The target was a carrier domain-containing protein from Teredinibacter turnerae.

Target sequence: MDRQLVLNALVKAIKDVSPYAREEMEGWDEHRLENAYLVDLGVSSIDYCQIANIVMEQLDVHCSIDVFVQANNIRDIVTLFCSLNFPHSHKMSETKSQINF

Starting minibinder sequence: PSVAQRVAEEVRKELGDKLTESMMRVFVKFLYDLRDDIIAEGKAETEEELFEELLERGKILYGDLVKWKERVERAQ

Structure prediction before any mutation:
């Protein structure tokens, strides 16, 4: 999966769920974003779960909380989601021919 | 037991045993984080207030983790 697609989805979800994180991230470049930890952005445990759910639903990827919590910063989360399969999306066969480059 | 551990027991008692053992450990860890949030926000002046506020947030978190578990199971 395209890293930029995943990063954009994750950043949007963070900003949508947490107004504080949205304000804090204003004007950040990609390098600063990728090195950020969600807890350092003031994301609560409830917000954390909501962010993960939004991204997993949007990208049609799935992983257990046990696996997800092993990712530390935004870069690790993006890498994790890029590594996941798309087990139930038939739309992905059309998108797969476009993405599997 | 800490306030977070007491809340975890009460949530499990009220809402049932719906998480795996490893997910329960994540739940408890996240409860400690929520407790710290409540304290930092100044929303509890007594242990009773802290317990009640954390219990309310803990039920939300538990429900979210149960939904997460169920989403993963349906995808398999």
């Amino acid at each position: 999966m395209d890293r930029q697609l995943v990063l954009n989805a994750l950043v949007k979800a963070i900003k949508d769920v947490s107004p504080y994180a949205r304000e804090e991230m204003e004007g950040w470049d990609e390098h600063r974003l990728e090195n950020a930890y969600l807890v350092d952005l003031g994301v609560s445990s409830i917000d954390y779960c909501q962010i993960a759910n939004i991204v997993m639903e949007q990208l049609d990827v799935h992983c257990s909380i046990d696996v997800f919590v092993q990712a530390n910063n935004i870069r690790d989360i993006v890498t994790l989601f890029c590594s996941l399969n798309f087990p139930h999306s038939h739309k992905m066969s059309e998108t797969k021919s476009q993405i599997n480059f | 037991p800490s306030v977070a551990q007491r809340v975890a027991e009460e949530v499990r008692k009220e809402l049932g045993d719906k998480l795996t053992e490893s997910m329960m450990r994540v739940f408890v860890k996240f409860l400690y984080d929520l407790r710290d949030d409540i304290i930092a926000e100044g929303k509890a002046e007594t242990e009773e207030e802290l317990f009640e506020e954390l219990l309310e947030r803990g039920k939300i978190l538990y429900g979210d983790l149960v939904k997460w578990k169920e989403r993963v199971e349906r995808a398999q």

Every structure and binding outcome here was computed, and none was measured.

## Step 1: Glu9

We began in the binder's first helix, changing glutamate 9 to isoleucine. The glutamate had no lasting contact with the target. The predicted effect on binding was neutral. Isoleucine made no lasting contact either, so the position probably lay too far from the interface for its charge to matter. The starting sequence remained the working design.

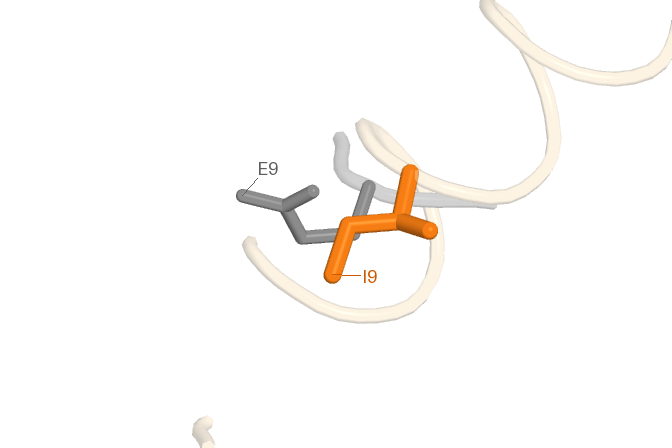
Glutamate 9 to isoleucine, with no target residue close enough to draw; in the close-ups, the old side chain is gray, the new one orange and target residues blue. Throughout, dashed lines are the polar contacts of just the one model drawn; some don't hold up in repeat predictions, and the text doesn't count them.

## Step 2: Arg74

Near the end of the third helix, we changed arginine 74 to proline. The arginine had no steady partner on the target. Predicted engagement waned, and we dropped the mutation. Proline had no partner either, but its neighbours shifted: binder Ala75 left target His62, while binder Asp64 and Arg71 gained hydrogen bonds. Proline lacks the backbone hydrogen that a helix relies on, so it may have distorted this end of the binder.

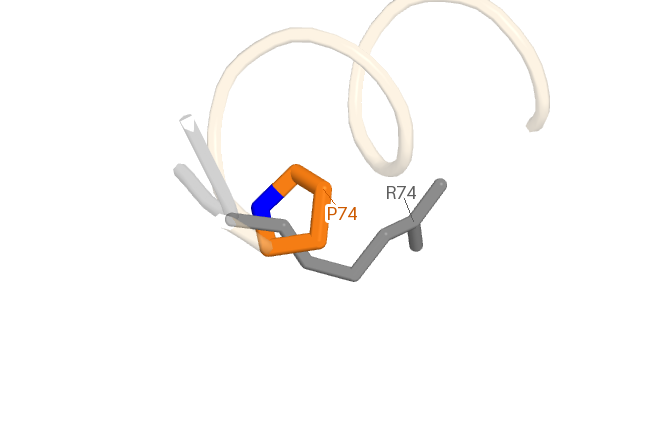
Arginine 74 to proline, with no target residue near enough to show.

## Step 3: Asp33

In the second helix, we changed aspartate 33 to asparagine. The aspartate only grazed target Ser45. The mutation came out as affinity-enhancing in the model, and it entered the working design. Asparagine also just grazed Ser45, so the contacts did not explain the gain. The two side chains are nearly the same shape, which suggested that a neutral amide suited this edge of the interface better than a negative charge.

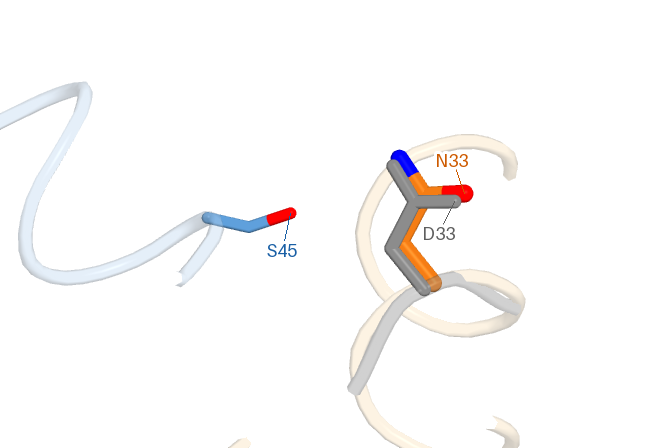
Aspartate 33 to asparagine, beside target Ser45.

## Step 4: Ile60

Next came isoleucine 60 to glutamate, in the third helix, where the isoleucine rested against target Ile46. In predicted binding, the variant underperformed the working design, and we set it aside. Glutamate still lay against Ile46, but it brought a carboxylate to a hydrocarbon surface. The likely cost was partly shielding a charge from water with nothing to pair it with.

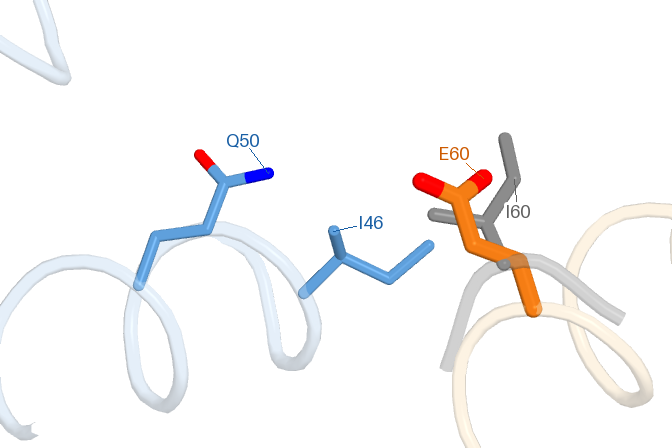
Isoleucine 60 to glutamate, with target Ile46 and Gln50.

## Step 5: Phe30

We then changed phenylalanine 30 to glutamine, in the second helix. The phenylalanine sat against target Ser45, Tyr48, Cys49, Ile65 and Val69, and its backbone hydrogen-bonded to Ser45. For this variant, we expected far weaker binding than the working design's. No reliable bound arrangement emerged, so there were no new contacts to read. A flexible polar side chain presumably could not replace a broad ring on this largely nonpolar patch. Phenylalanine stayed.

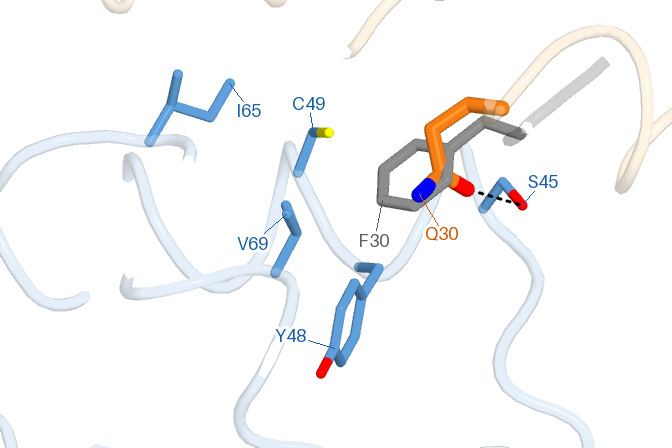
Phenylalanine 30 to glutamine, among target Ser45, Tyr48, Cys49, Ile65 and Val69.

## Step 6: Trp68

In the third helix, we changed tryptophan 68 to methionine. The tryptophan nestled among target Cys49, Ala52, Met56, Ser64, Ile65 and Phe68, and hydrogen-bonded to the backbone of target Cys63. The effect on predicted binding was strongly negative. Methionine reached only Asn53, Met56 and Ile65, and the hydrogen bond vanished, although binder Val26 now touched target Asp66. Being hydrophobic was apparently not enough: the site seemed to need the indole's breadth, its hydrogen-bond donor, or both. We kept tryptophan.

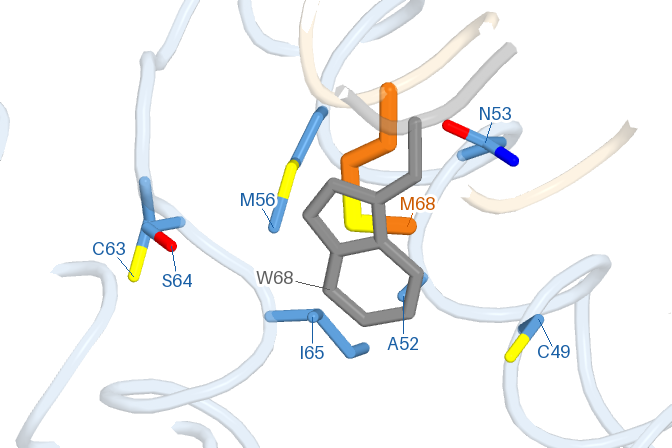
Tryptophan 68 to methionine, with target Cys49, Ala52, Asn53, Met56, Cys63, Ser64 and Ile65.

## Step 7: Leu34

Back in the second helix, we changed leucine 34 to isoleucine. The leucine leaned on target Ser45 and Ile46. Modelled engagement fell sharply, and we discarded the variant. Isoleucine touched the same residues, but the backbone of binder Phe30 lost its hydrogen bond to Ser45. Isoleucine branches closer to the backbone than leucine does, and that difference may have disturbed how the helix sat on the target.

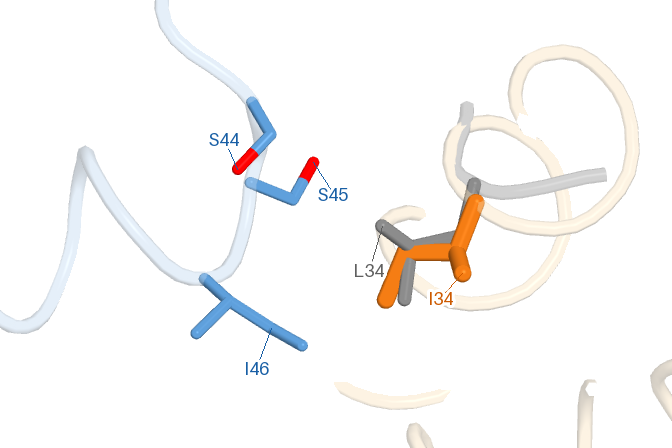
Leucine 34 to isoleucine, near target Ser44, Ser45 and Ile46.

## Step 8: Leu61

This step changed leucine 61 to arginine, in the third helix. The leucine brushed target Ser45, Ile46 and Cys49. The prediction marked the mutation as severely affinity-reducing, and we left it behind. The model could not place the variant on the target with confidence. Such light contacts hardly explained the loss, but a long, charged side chain may have crowded the interface or upset the packing of the binder's own helices.

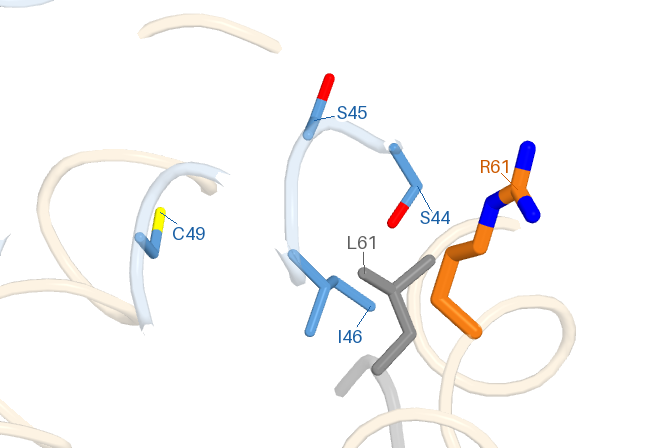
Leucine 61 to arginine, with target Ser44, Ser45, Ile46 and Cys49.

## Step 9: Asp37

We changed aspartate 37 to serine, in the second helix. The aspartate made only glancing contact with target Ser44. The variant's computed binding fell short of the working design's, so aspartate stayed. Serine had no steady contact with the target. Perhaps the shorter side chain gave up a weak polar interaction, though the contacts offered little to go on.

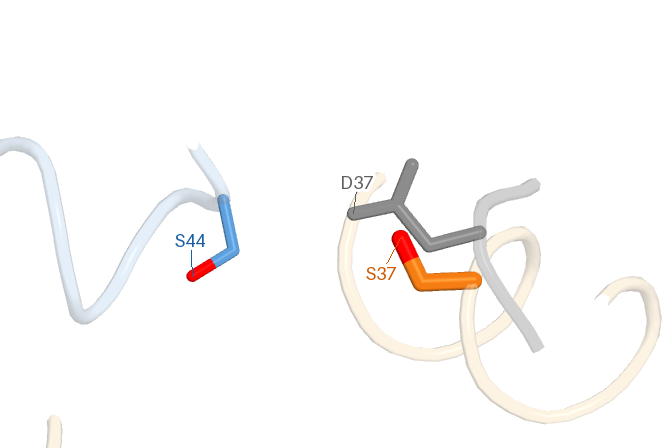
Aspartate 37 to serine, near target Ser44.

## Step 10: Ser22

Earlier in that helix, we changed serine 22 to arginine. The serine hydrogen-bonded to target Asp66. We expected this variant to bind more weakly than the working design, and did not adopt it. Yet arginine lay against Asp66 and formed a salt bridge with it, and binder Val26 also gained contact with Asp66. An exposed salt bridge often earns little, and it may not have repaid the cost of fitting and ordering such a long side chain.

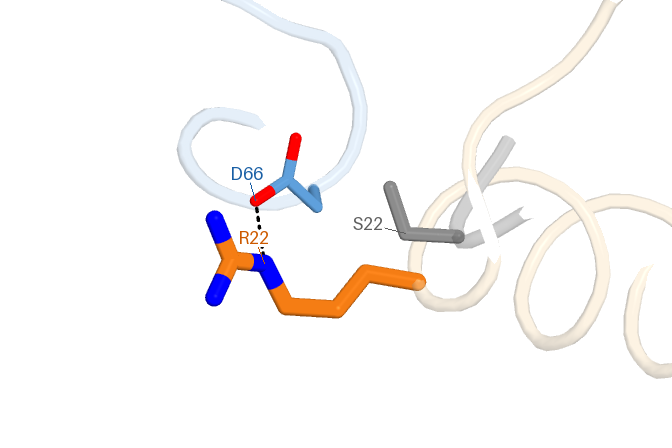
Serine 22 to arginine, beside target Asp66.

## Step 11: Ala75

At the tip of the third helix, we changed alanine 75 to leucine. The alanine sat against His62, in a target loop. The computed effect on binding was markedly negative, and we retained alanine. Leucine still touched His62, so no lost contact accounted for the drop. One possibility was that this close approach left room for a methyl group and little more.

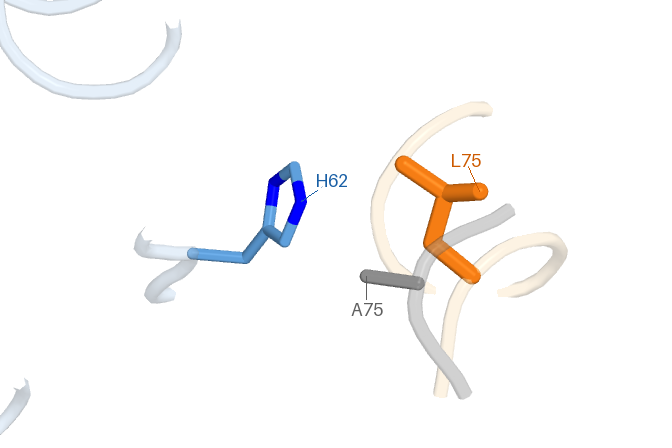
Alanine 75 to leucine, against target His62.

## Step 12: Asp64

In the third helix, we changed aspartate 64 to leucine. The aspartate skimmed target Ile46, Cys49, Gln50 and Asn53. Predicted engagement intensified, and this variant became the working design. Leucine settled against Ile46, Cys49 and Gln50, and its backbone hydrogen-bonded to Asn53. Elsewhere, binder Asn33 gained a hydrogen bond to target Ser45, while binder Phe30 lost contact with target Val69. Removing a charge from an uncharged patch was a plausible reason for the gain, and this step alone could not show whether leucine's packing added anything.

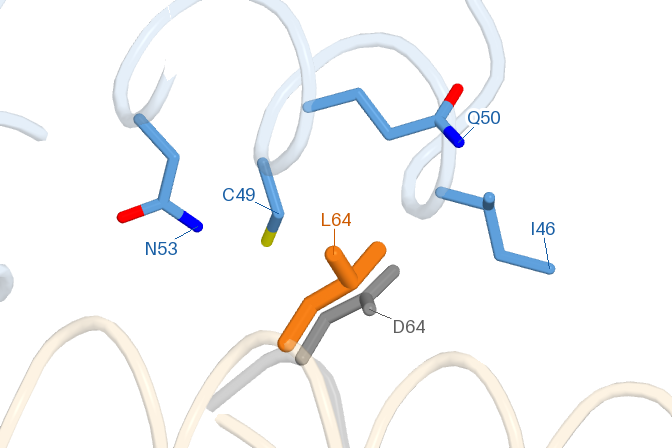
Aspartate 64 to leucine, facing target Ile46, Cys49, Gln50 and Asn53.

## Step 13: Arg71

Further along that helix, we changed arginine 71 to leucine. The arginine lay across target Met56, Glu57 and His62 and formed a salt bridge with Glu57. The model classed the mutation as affinity-enhancing, and we carried it forward. Leucine rested on target Asn53 and Glu57, and binder Lys67 took over the salt bridge. Binder Leu65 also reached target Cys49, while binder Phe30 slipped off target Ile65. The design may have gained a compact, helix-friendly side chain without sacrificing the charge pair.

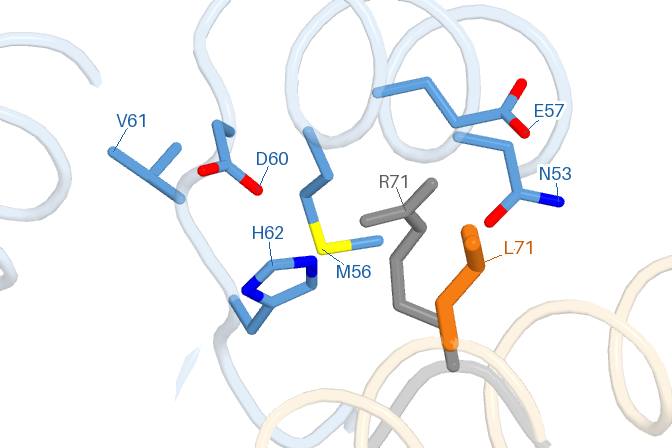
Arginine 71 to leucine, with target Asn53, Met56, Glu57, Asp60, Val61 and His62.

## Step 14: Ser22

We returned to the second helix and changed serine 22 to aspartate. The serine was still hydrogen-bonded to target Asp66. The variant's predicted binding roughly matched the working design's, so we kept serine. Aspartate put a negative charge close to Asp66, with no evident penalty. Since arginine had fared worse despite its complementary charge, size seemed to matter more than charge here.

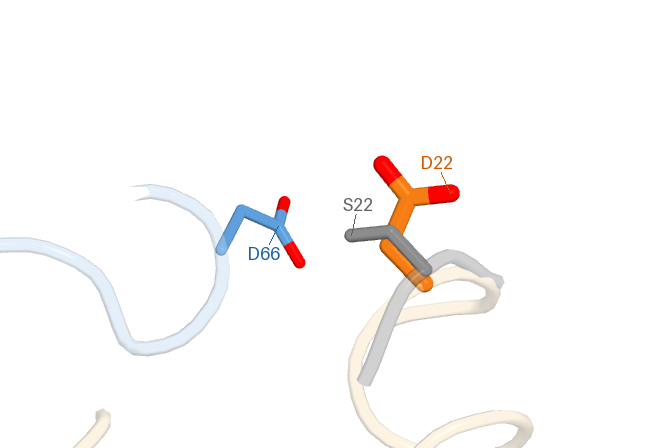
Serine 22 to aspartate, next to target Asp66.

## Step 15: Val72

In the third helix, we changed valine 72 to alanine. The valine lightly touched target His62, Cys63 and Ser64. Our expectation for this variant was weaker binding than the working design's, and valine stayed. Alanine still grazed His62 and Cys63 but no longer reached Ser64. Binder Phe30, Leu71 and Arg74 gained contact with target Ile65, Met56 and His62, respectively. Those gains apparently did not make up for the space that valine had filled beside the target loop.

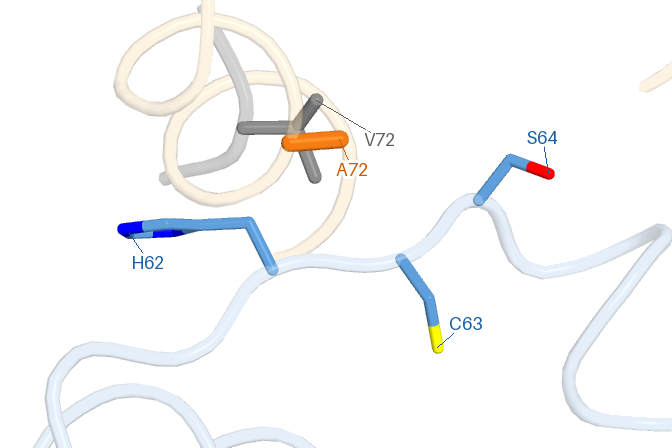
Valine 72 to alanine, alongside target His62, Cys63 and Ser64.

## Step 16: Glu9

We tried glutamate 9 to isoleucine again, now in the updated working design. The glutamate still had no steady target contact. The predicted effect on binding was again neutral, and we left glutamate in place. Isoleucine likewise stayed clear of the target, which suggested that the intervening mutations had given this part of the first helix no new role.

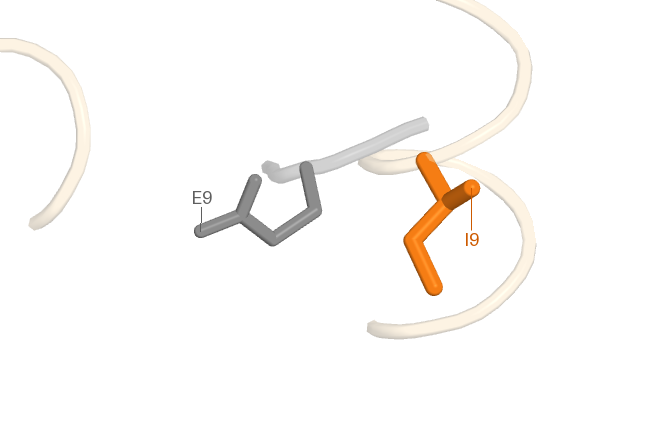
Glutamate 9 to isoleucine, with no target residue within drawing range.

## Step 17: Leu64

In the third helix, we changed leucine 64 to glycine. The leucine touched target Ile46, Cys49 and Gln50, with a backbone hydrogen bond to Asn53. Modelled engagement persisted essentially unchanged, and we kept leucine. Glycine gave up the side-chain packing but preserved the backbone bond. Binder Leu61 closed in on target Ser45 and Ile46, and binder Phe30 regained target Ile65. Those neighbours may have compensated, but the result also suggested that the earlier gain owed much to losing aspartate.

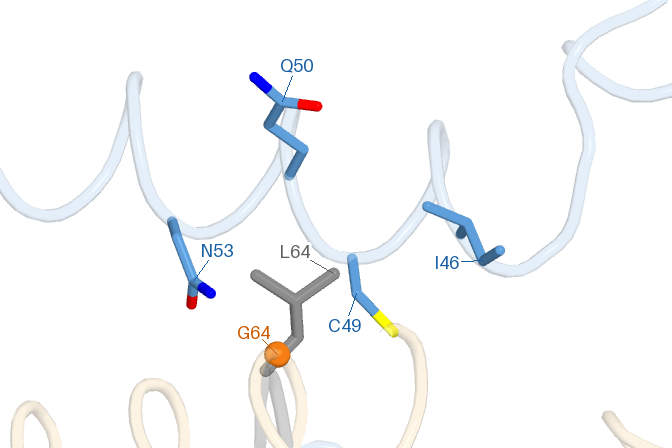
Leucine 64 to glycine, opposite target Ile46, Cys49, Gln50 and Asn53.

## Step 18: Leu64

At the same position, we changed leucine 64 to glutamine, again replacing the side chain that lay on target Ile46, Cys49 and Gln50. The prediction was affinity-neutral, so the working design stood. Glutamine touched Cys49 and Gln50, kept the backbone bond to Asn53 and added a side-chain hydrogen bond to it. Binder Leu61 reached target Ile46, and binder Phe30 reached target Ile65. Very different uncharged residues had now fared alike, pointing to aspartate's charge as the likely liability.

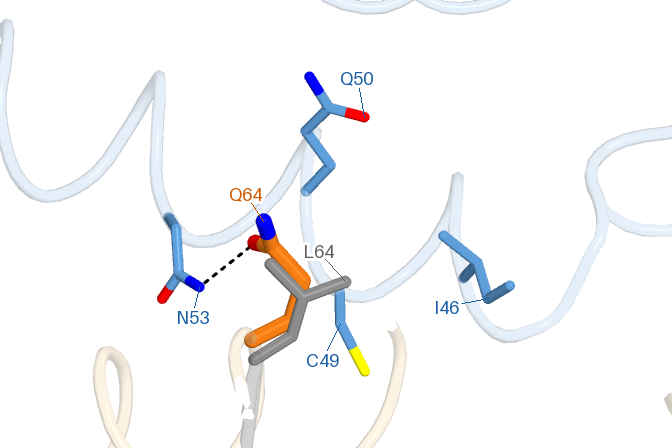
Leucine 64 to glutamine, with target Ile46, Cys49, Gln50 and Asn53.

## What the predictions favored

The best design combined aspartate 33 to asparagine, aspartate 64 to leucine and arginine 71 to leucine. It was predicted to bind far better than the starting design, with a confidently modelled interface.

Final sequence: PSVAQRVAEEVRKELGDKLTESMMRVFVKFLYNLRDDIIAEGKAETEEELFEELLERGKILYGLLVKWKELVERAQ

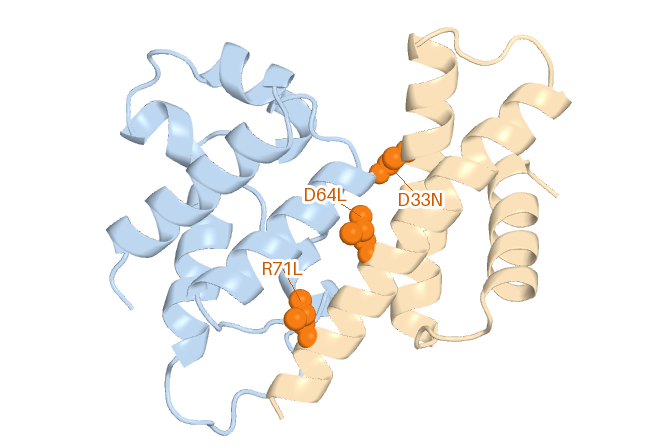
The whole final complex, with the target in pale blue, the binder in pale orange and the side chains that differ from the start as orange spheres.

The predictions favored aromatic anchors on the binder's second and third helices. In the final model, binder Phe30 covered target Ser45, Tyr48, Cys49 and Phe101. Binder Trp68 sat among target Cys49, Ala52, Met56, Ser64, Ile65 and Phe68, with its hydrogen bond to the Cys63 backbone. Around target Ser45 and Ile46, the preference was for nonpolar binder residues: leucine at 34, where even isoleucine was costly, isoleucine at 60 and leucine at 61.

Elsewhere on the binder, the models favored a neutral amide at 33, an uncharged residue at 64, and leucine at 71 with Lys67 pairing with target Glu57. They preferred a short side chain at 22, beside target Asp66, and valine at 72 and alanine at 75, along the target's His62 loop. They disfavored shrinking the anchors, placing charges near target Ile46 and Cys49 at binder positions 60, 61 or 64, trading Asp37 for serine, and putting proline at 74 or bulk at 75. An added salt bridge or hydrogen bond was not, by itself, enough to improve predicted binding.